Client: Which surface does my minibinder cover? The target is an M66 family metalloprotease from Deinococcus, possibly just one domain of it.

Target: MRSRRVRAAQILLGALIVLNVQQAWAHNWWFWHWDQSTLGVGIWNDLAEAEAVRAEWDSRTDLSLPRRSSHTDLSVFGGNFGDTGWWGLASIEGWGLDWPWHCPTIVACRVTHGHARFNSFYGGTTGTGSGSDKRGVYCQEVGHLFGLDHSNTGDCMGKGYFNNVNLTGPHNWSDINSRY

Starting binder: MAIEIKFKSDGIGELVFRYDFDKYNPDNPSRDAIKIRSSKDDIDPEIFKRNYEPFQEFVKSVESKL

Folding the sequences together gives this model.
Amino acid sequence: MRSRRVRAAQILLGALIVLNVQQAWAHNWWFWHWDQSTLGVGIWNDLAEAEAVRAEWDSRTDLSLPRRSSHTDLSVFGGNFGDTGWWGLASIEGWGLDWPWHCPTIVACRVTHGHARFNSFYGGTTGTGSGSDKRGVYCQEVGHLFGLDHSNTGDCMGKGYFNNVNLTGPHNWSDINSRY
Amino acid sequence: MAIEIKFKSDGIGELVFRYDFDKYNPDNPSRDAIKIRSSKDDIDPEIFKRNYEPFQEFVKSVESKL
């Protein structure tokens, strides 16, 4: 009798551990999200780098990311923003209301507008080449606007690492396709 | 690298919550990764840290990743 209860508890604990691990991997997300799968992208400068990022996310995922000159959901641009401490910035600029089951508790989990910026004040970084660091920075900041967290899977979502060759990565494609 | 989230309120203007991932200074890694500022000078943003649910959710999300 004790061995059957111990085995049942070990099976239940194992199932809880597996479920928690899967939920932890499903929580490779910040708390925000879009409630649409087509997002208009405005590219205001750094055209080659920003366009490469837009095209990569668009071609690899179930998101549709048409380039637009107005009524944009995402704005992608660079500039010299000074000694801010950041090379790139993902800014959530607009919020909507959301249903409680999509968001932990707050009224503003749905994104309606965002910015992805590159700060040229610090110039190139490790792995610098003509435009290569910009592609990596834009790739990561756009990924954050979708709600992706950092990863360590050798793509542009790497914490403290900009992979300028394998920008978006299949881990992130799978995550996006599971939510959008 | 950083993330900003912005909220607007008629009474407080624009609140900006920022999380800095990557500090350039390797000799002084920041433990104060979360910053708050307000567009209104007469507002104490620290009061909103305790009582403003979107900020509490942002802090909780950041802390779960540290």

Consultant: It covers an exposed strand edge, target G88 to E93, and a neighbouring aromatic patch that includes W30, F31, W32 and W95. The binder's first strand pairs with that edge through backbone hydrogen bonds, while its helix rests against W30 and F31. All structures and outcomes here are computed, with no experimental check.

Client: I need a binder at least as good as the parent sequence. Does E4→D/E53→M clear that bar?

Consultant: No, it is predicted to fall short. Binder E4 lies against target L89 and hydrogen-bonds to S91, while helix residue E53 only grazes T105 and I106. The mutant has no reliable pose. The shorter aspartate may not reach S91, but either mutation could be responsible.

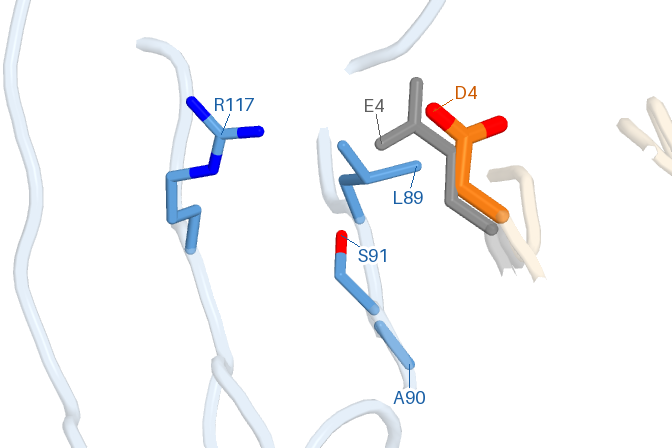
E4→D near target L89, A90, S91 and R117, with the old side chain gray, the new one orange and target residues blue. These views use one predicted model apiece and draw its polar contacts as dashes; the text follows the consensus of the predictions, so the two can differ.

Client: Following N51→L, how does the binder compare with the parent sequence?

Consultant: It is predicted to bind far better, and becomes the parent sequence. On the binder's helix, N51 has no lasting target contact, whereas leucine rests against target P100. Binder R50 also gains W101, and M1 shifts toward H144. A nonpolar side chain probably suits the proline ring and anchors this part of the helix.

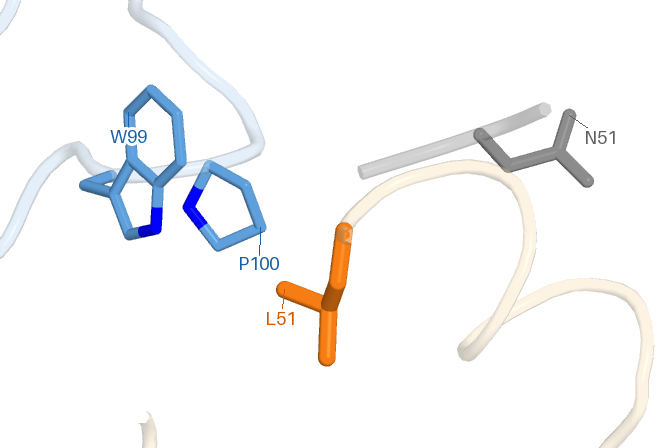
N51→L near target W99 and P100, with the old binder laid onto the new pose.

Client: Is F58→Y a help, a hindrance, or neither?

Consultant: A large hindrance, by prediction. F58 sits on the helix against target W30, F31 and W32. Tyrosine keeps W30 and F31 but loses W32, perhaps because its hydroxyl is hard to bury there.

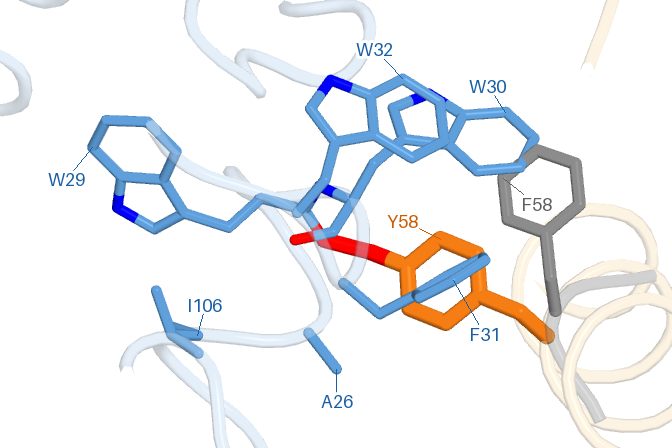
F58→Y among target A26, W29, W30, F31, W32 and I106.

Client: Does F58→I at least match the parent sequence?

Consultant: No, it is expected to fall far short, and no dependable pose emerges. A smaller, branched side chain probably cannot replace a flat ring against target W30, F31 and W32.

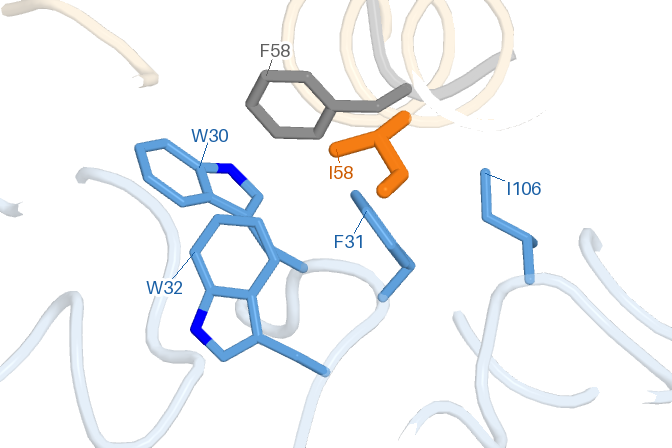
F58→I laid onto the earlier design's pose, near target W30, F31, W32 and I106.

Client: How does R50→E/S61→G compare?

Consultant: Predicted binding is comparable, so the parent sequence stays. Helix position 50 touches target W101 with either charge, suggesting that the side chain's carbon stem makes the contact. Position 61, further along the helix, has no stable partner before or after.

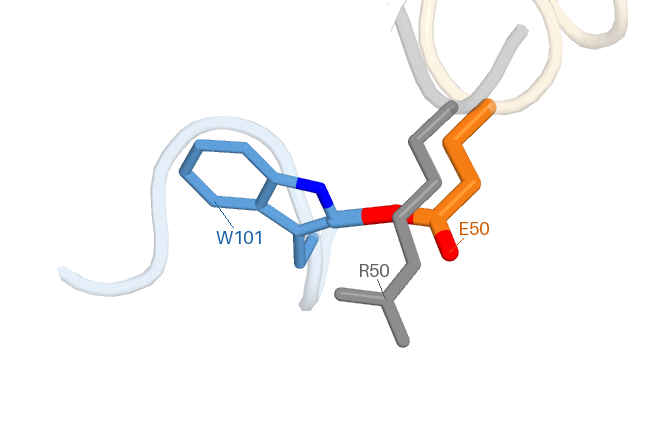
R50→E beside target W101.

Client: What is your verdict on S61→L?

Consultant: Neither help nor hindrance in the predictions. Leucine reaches target W25, which serine does not, but an added contact need not bring a gain.

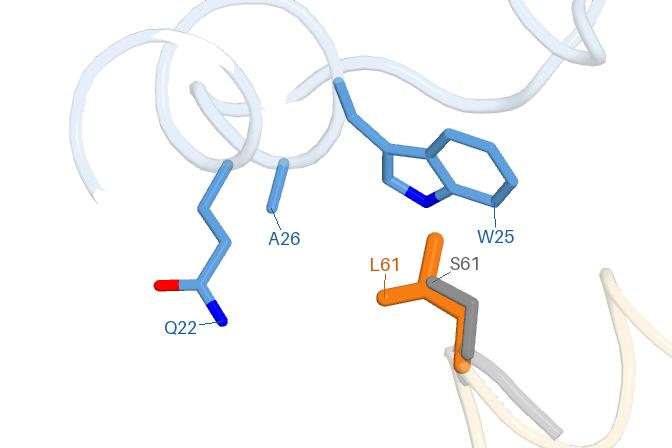
S61→L near target Q22, W25 and A26.

Client: Does A2→Y clear the bar?

Consultant: No, its computed binding is far worse. In the first strand, A2 tucks against target W86 and forms backbone hydrogen bonds with G88 and A90. The mutant cannot be placed with confidence, plausibly because tyrosine is too bulky to let the strands pair.

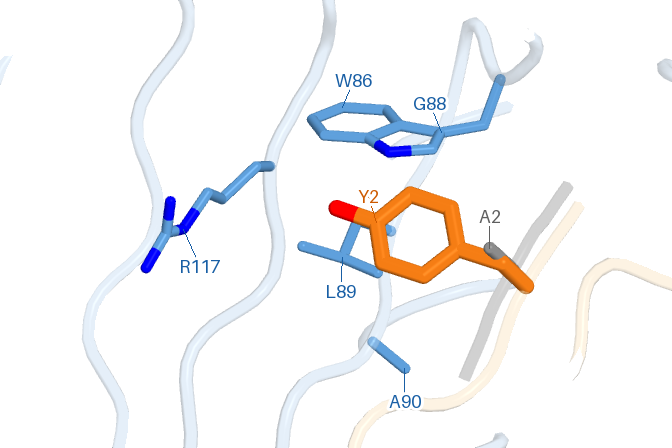
A2→Y laid onto the earlier design's pose, near target W86, G88, L89, A90 and R117.

Client: Where does I47→V/S61→V leave the binder?

Consultant: About level with the parent sequence, as modelled. Shortening helix residue I47 removes its contact with target W101, and binder R50 loses W101 too. V61, like serine, finds no regular partner. Touching W101 appears dispensable.

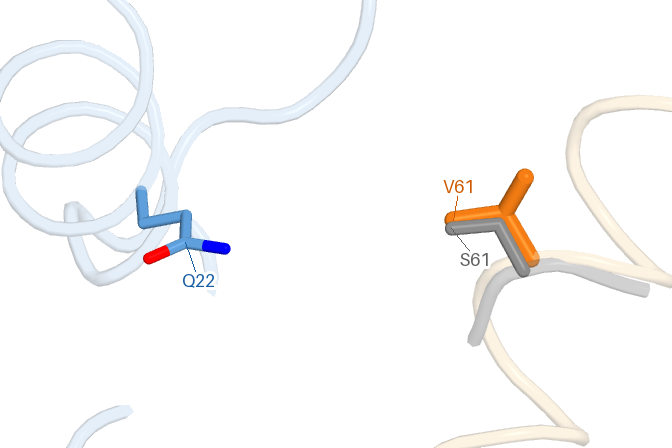
S61→V near target Q22.

Client: Does E57→A help or hinder?

Consultant: Neither, by prediction. Helix residue E57 only brushes target I106, and alanine makes no persistent contact, so there seems little to lose.

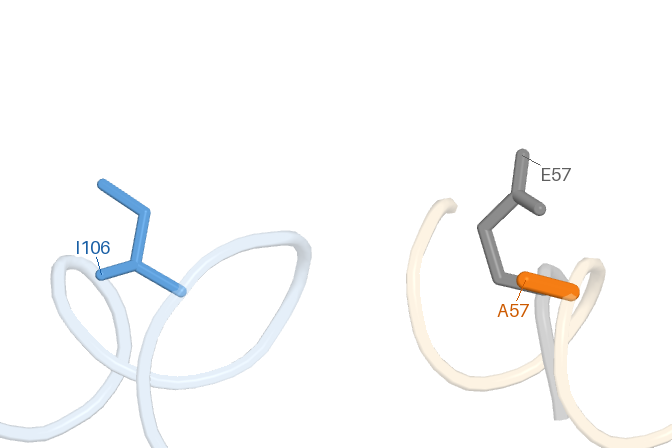
E57→A near target I106.

Client: Is M1→F at least as good as the parent sequence?

Consultant: No, it is predicted to bind worse. At the binder's tip, M1 meets target E141, H144 and H150. Phenylalanine keeps E141 but trades the histidines for G88, Q140 and F162. A rigid ring may fit this partly polar recess poorly.

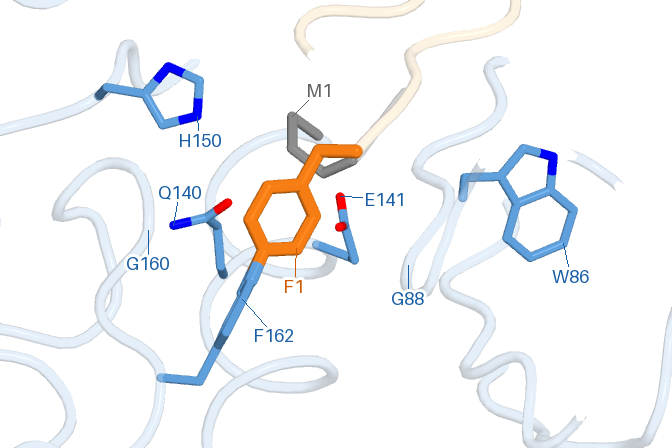
M1→F among target W86, G88, Q140, E141, H150, G160 and F162.

Client: How does the binder fare after I3→W/K6→F?

Consultant: Far worse in the predictions, with no trustworthy pose. Both positions are in the pairing strand. I3 nestles among target W30, W32, A90 and H144, and K6 forms a salt bridge with E93, though it also lies near the positive R117. Tryptophan may crowd its site and phenylalanine cannot form the salt bridge, but their effects cannot be separated.

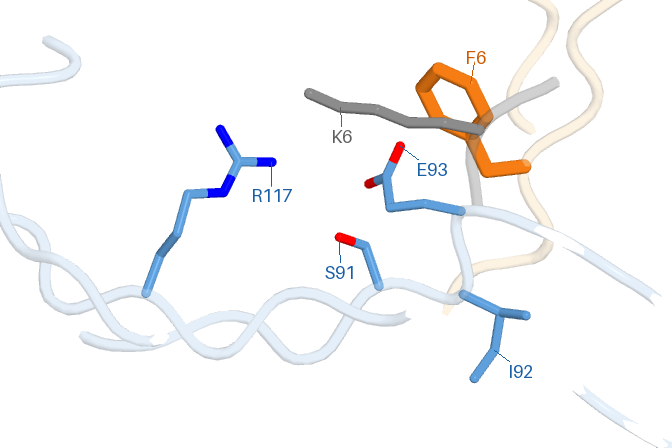
K6→F near target S91, I92, E93 and R117.

Client: And your verdict on F58→W/L66→Q?

Consultant: A predicted help, and this becomes the parent sequence. W58 keeps target W30, F31 and W32, while the terminal Q66 touches K159 as leucine does. The broader ring may fill the aromatic patch better, and glutamine may suit a lysine neighbour, but neither can take the credit alone.

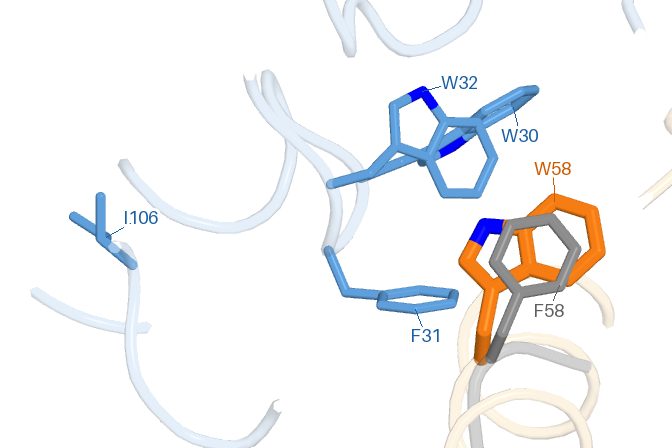
F58→W against target W30, F31, W32 and I106.

Client: Does M1→G/I5→F/W58→F clear the bar?

Consultant: Yes, it matches the parent sequence in predicted binding, without replacing it. Glycine gives up the hold of M1 on target E141, H144 and F162, leaving only glancing contacts. In the first strand, F5 retains the contacts of I5 with F31, W32 and W95, and adds I92 and W99. Position 58 keeps its partners. Gains and losses may be cancelling.

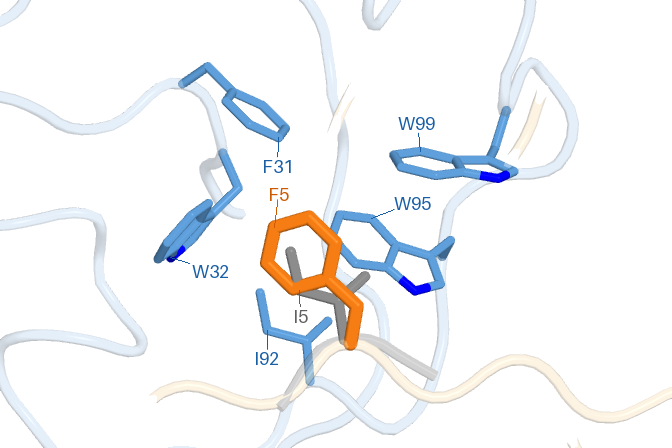
I5→F among target F31, W32, I92, W95 and W99.

Client: How does R18→Q compare with the parent sequence?

Consultant: It is expected to bind comparably and is not carried forward. On the second strand, R18 skims target W86, and glutamine skims W86 and L89. The positive charge seems unimportant here.

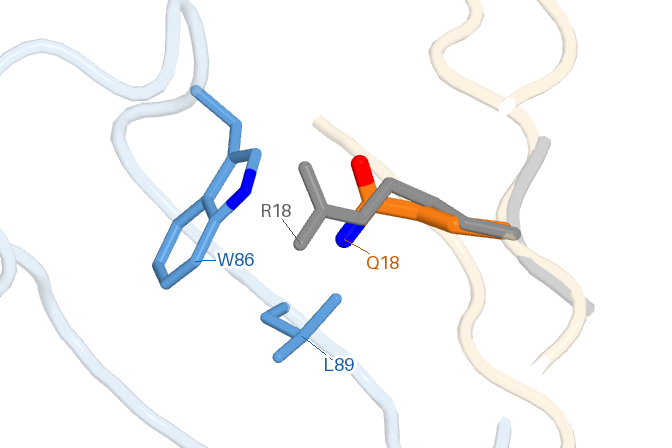
R18→Q near target W86 and L89.

Client: Is I5→F/D20→N/R37→E a help, a hindrance, or neither?

Consultant: A help, according to the predictions, and all three are kept. F5 again adds target I92 and W99. On the second strand, D20 scarcely reaches W86, whereas N20 hydrogen-bonds to the backbone of G85, plausibly because its amide can act as a donor. Position 37, on the third strand, has no consistent contact either way. No mutant isolates any one of these mutations.

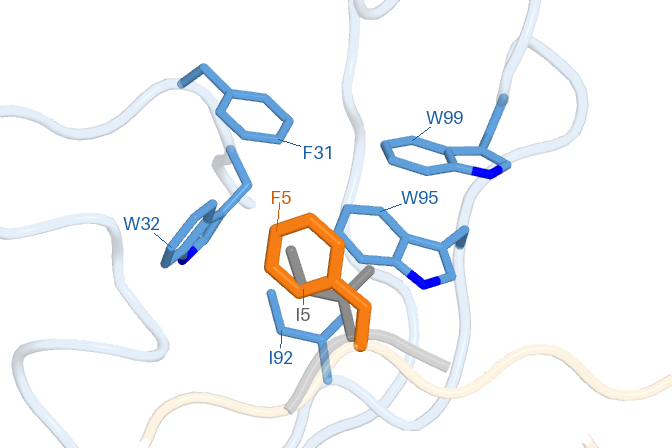
I5→F with target F31, W32, I92, W95 and W99 around it.

Client: Which design is best overall?

Consultant: That one, which carries I5→F/D20→N/R37→E/N51→L/F58→W/L66→Q. It is predicted to bind far better than the starting binder, with a confidently modelled interface.

Final binder: MAIEFKFKSDGIGELVFRYNFDKYNPDNPSRDAIKIESSKDDIDPEIFKRLYEPFQEWVKSVESKQ

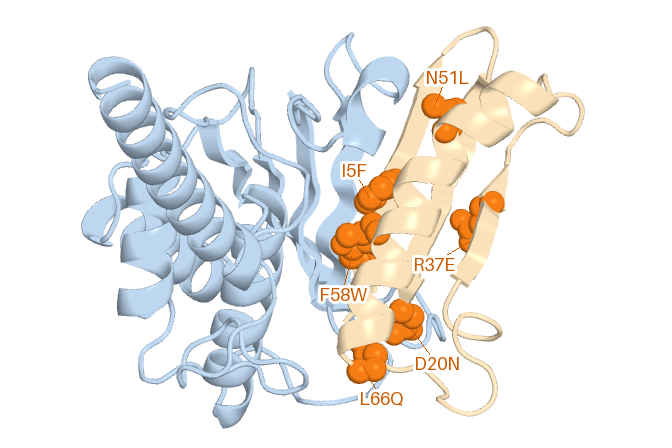
The final complex, with the target pale blue, the binder pale orange and side chains that differ from the start as orange spheres.

Client: So what does this target want from a binder?

Consultant: The predictions favor a strand paired with target G88 to I92, flanked by nonpolar side chains that cover the aromatic patch. In that strand, the best design has a small A2, an aliphatic I3, E4 reaching target S91, an aromatic F5, and K6 facing target E93. On the helix, they favor leucine at 51 against target P100, the clearest single gain, and phenylalanine or tryptophan at 58 against target W30, F31 and W32. Binder N20 and Q66 add hydrogen bonds to target G85 and K159, though their separate worth is unknown.

Binder positions 18, 47, 50, 57 and 61 tolerate the changes tried. The predictions argue against phenylalanine at 1, tyrosine at 2, and tyrosine or isoleucine at 58. They also disfavor E4→D/E53→M and I3→W/K6→F, though only as pairs.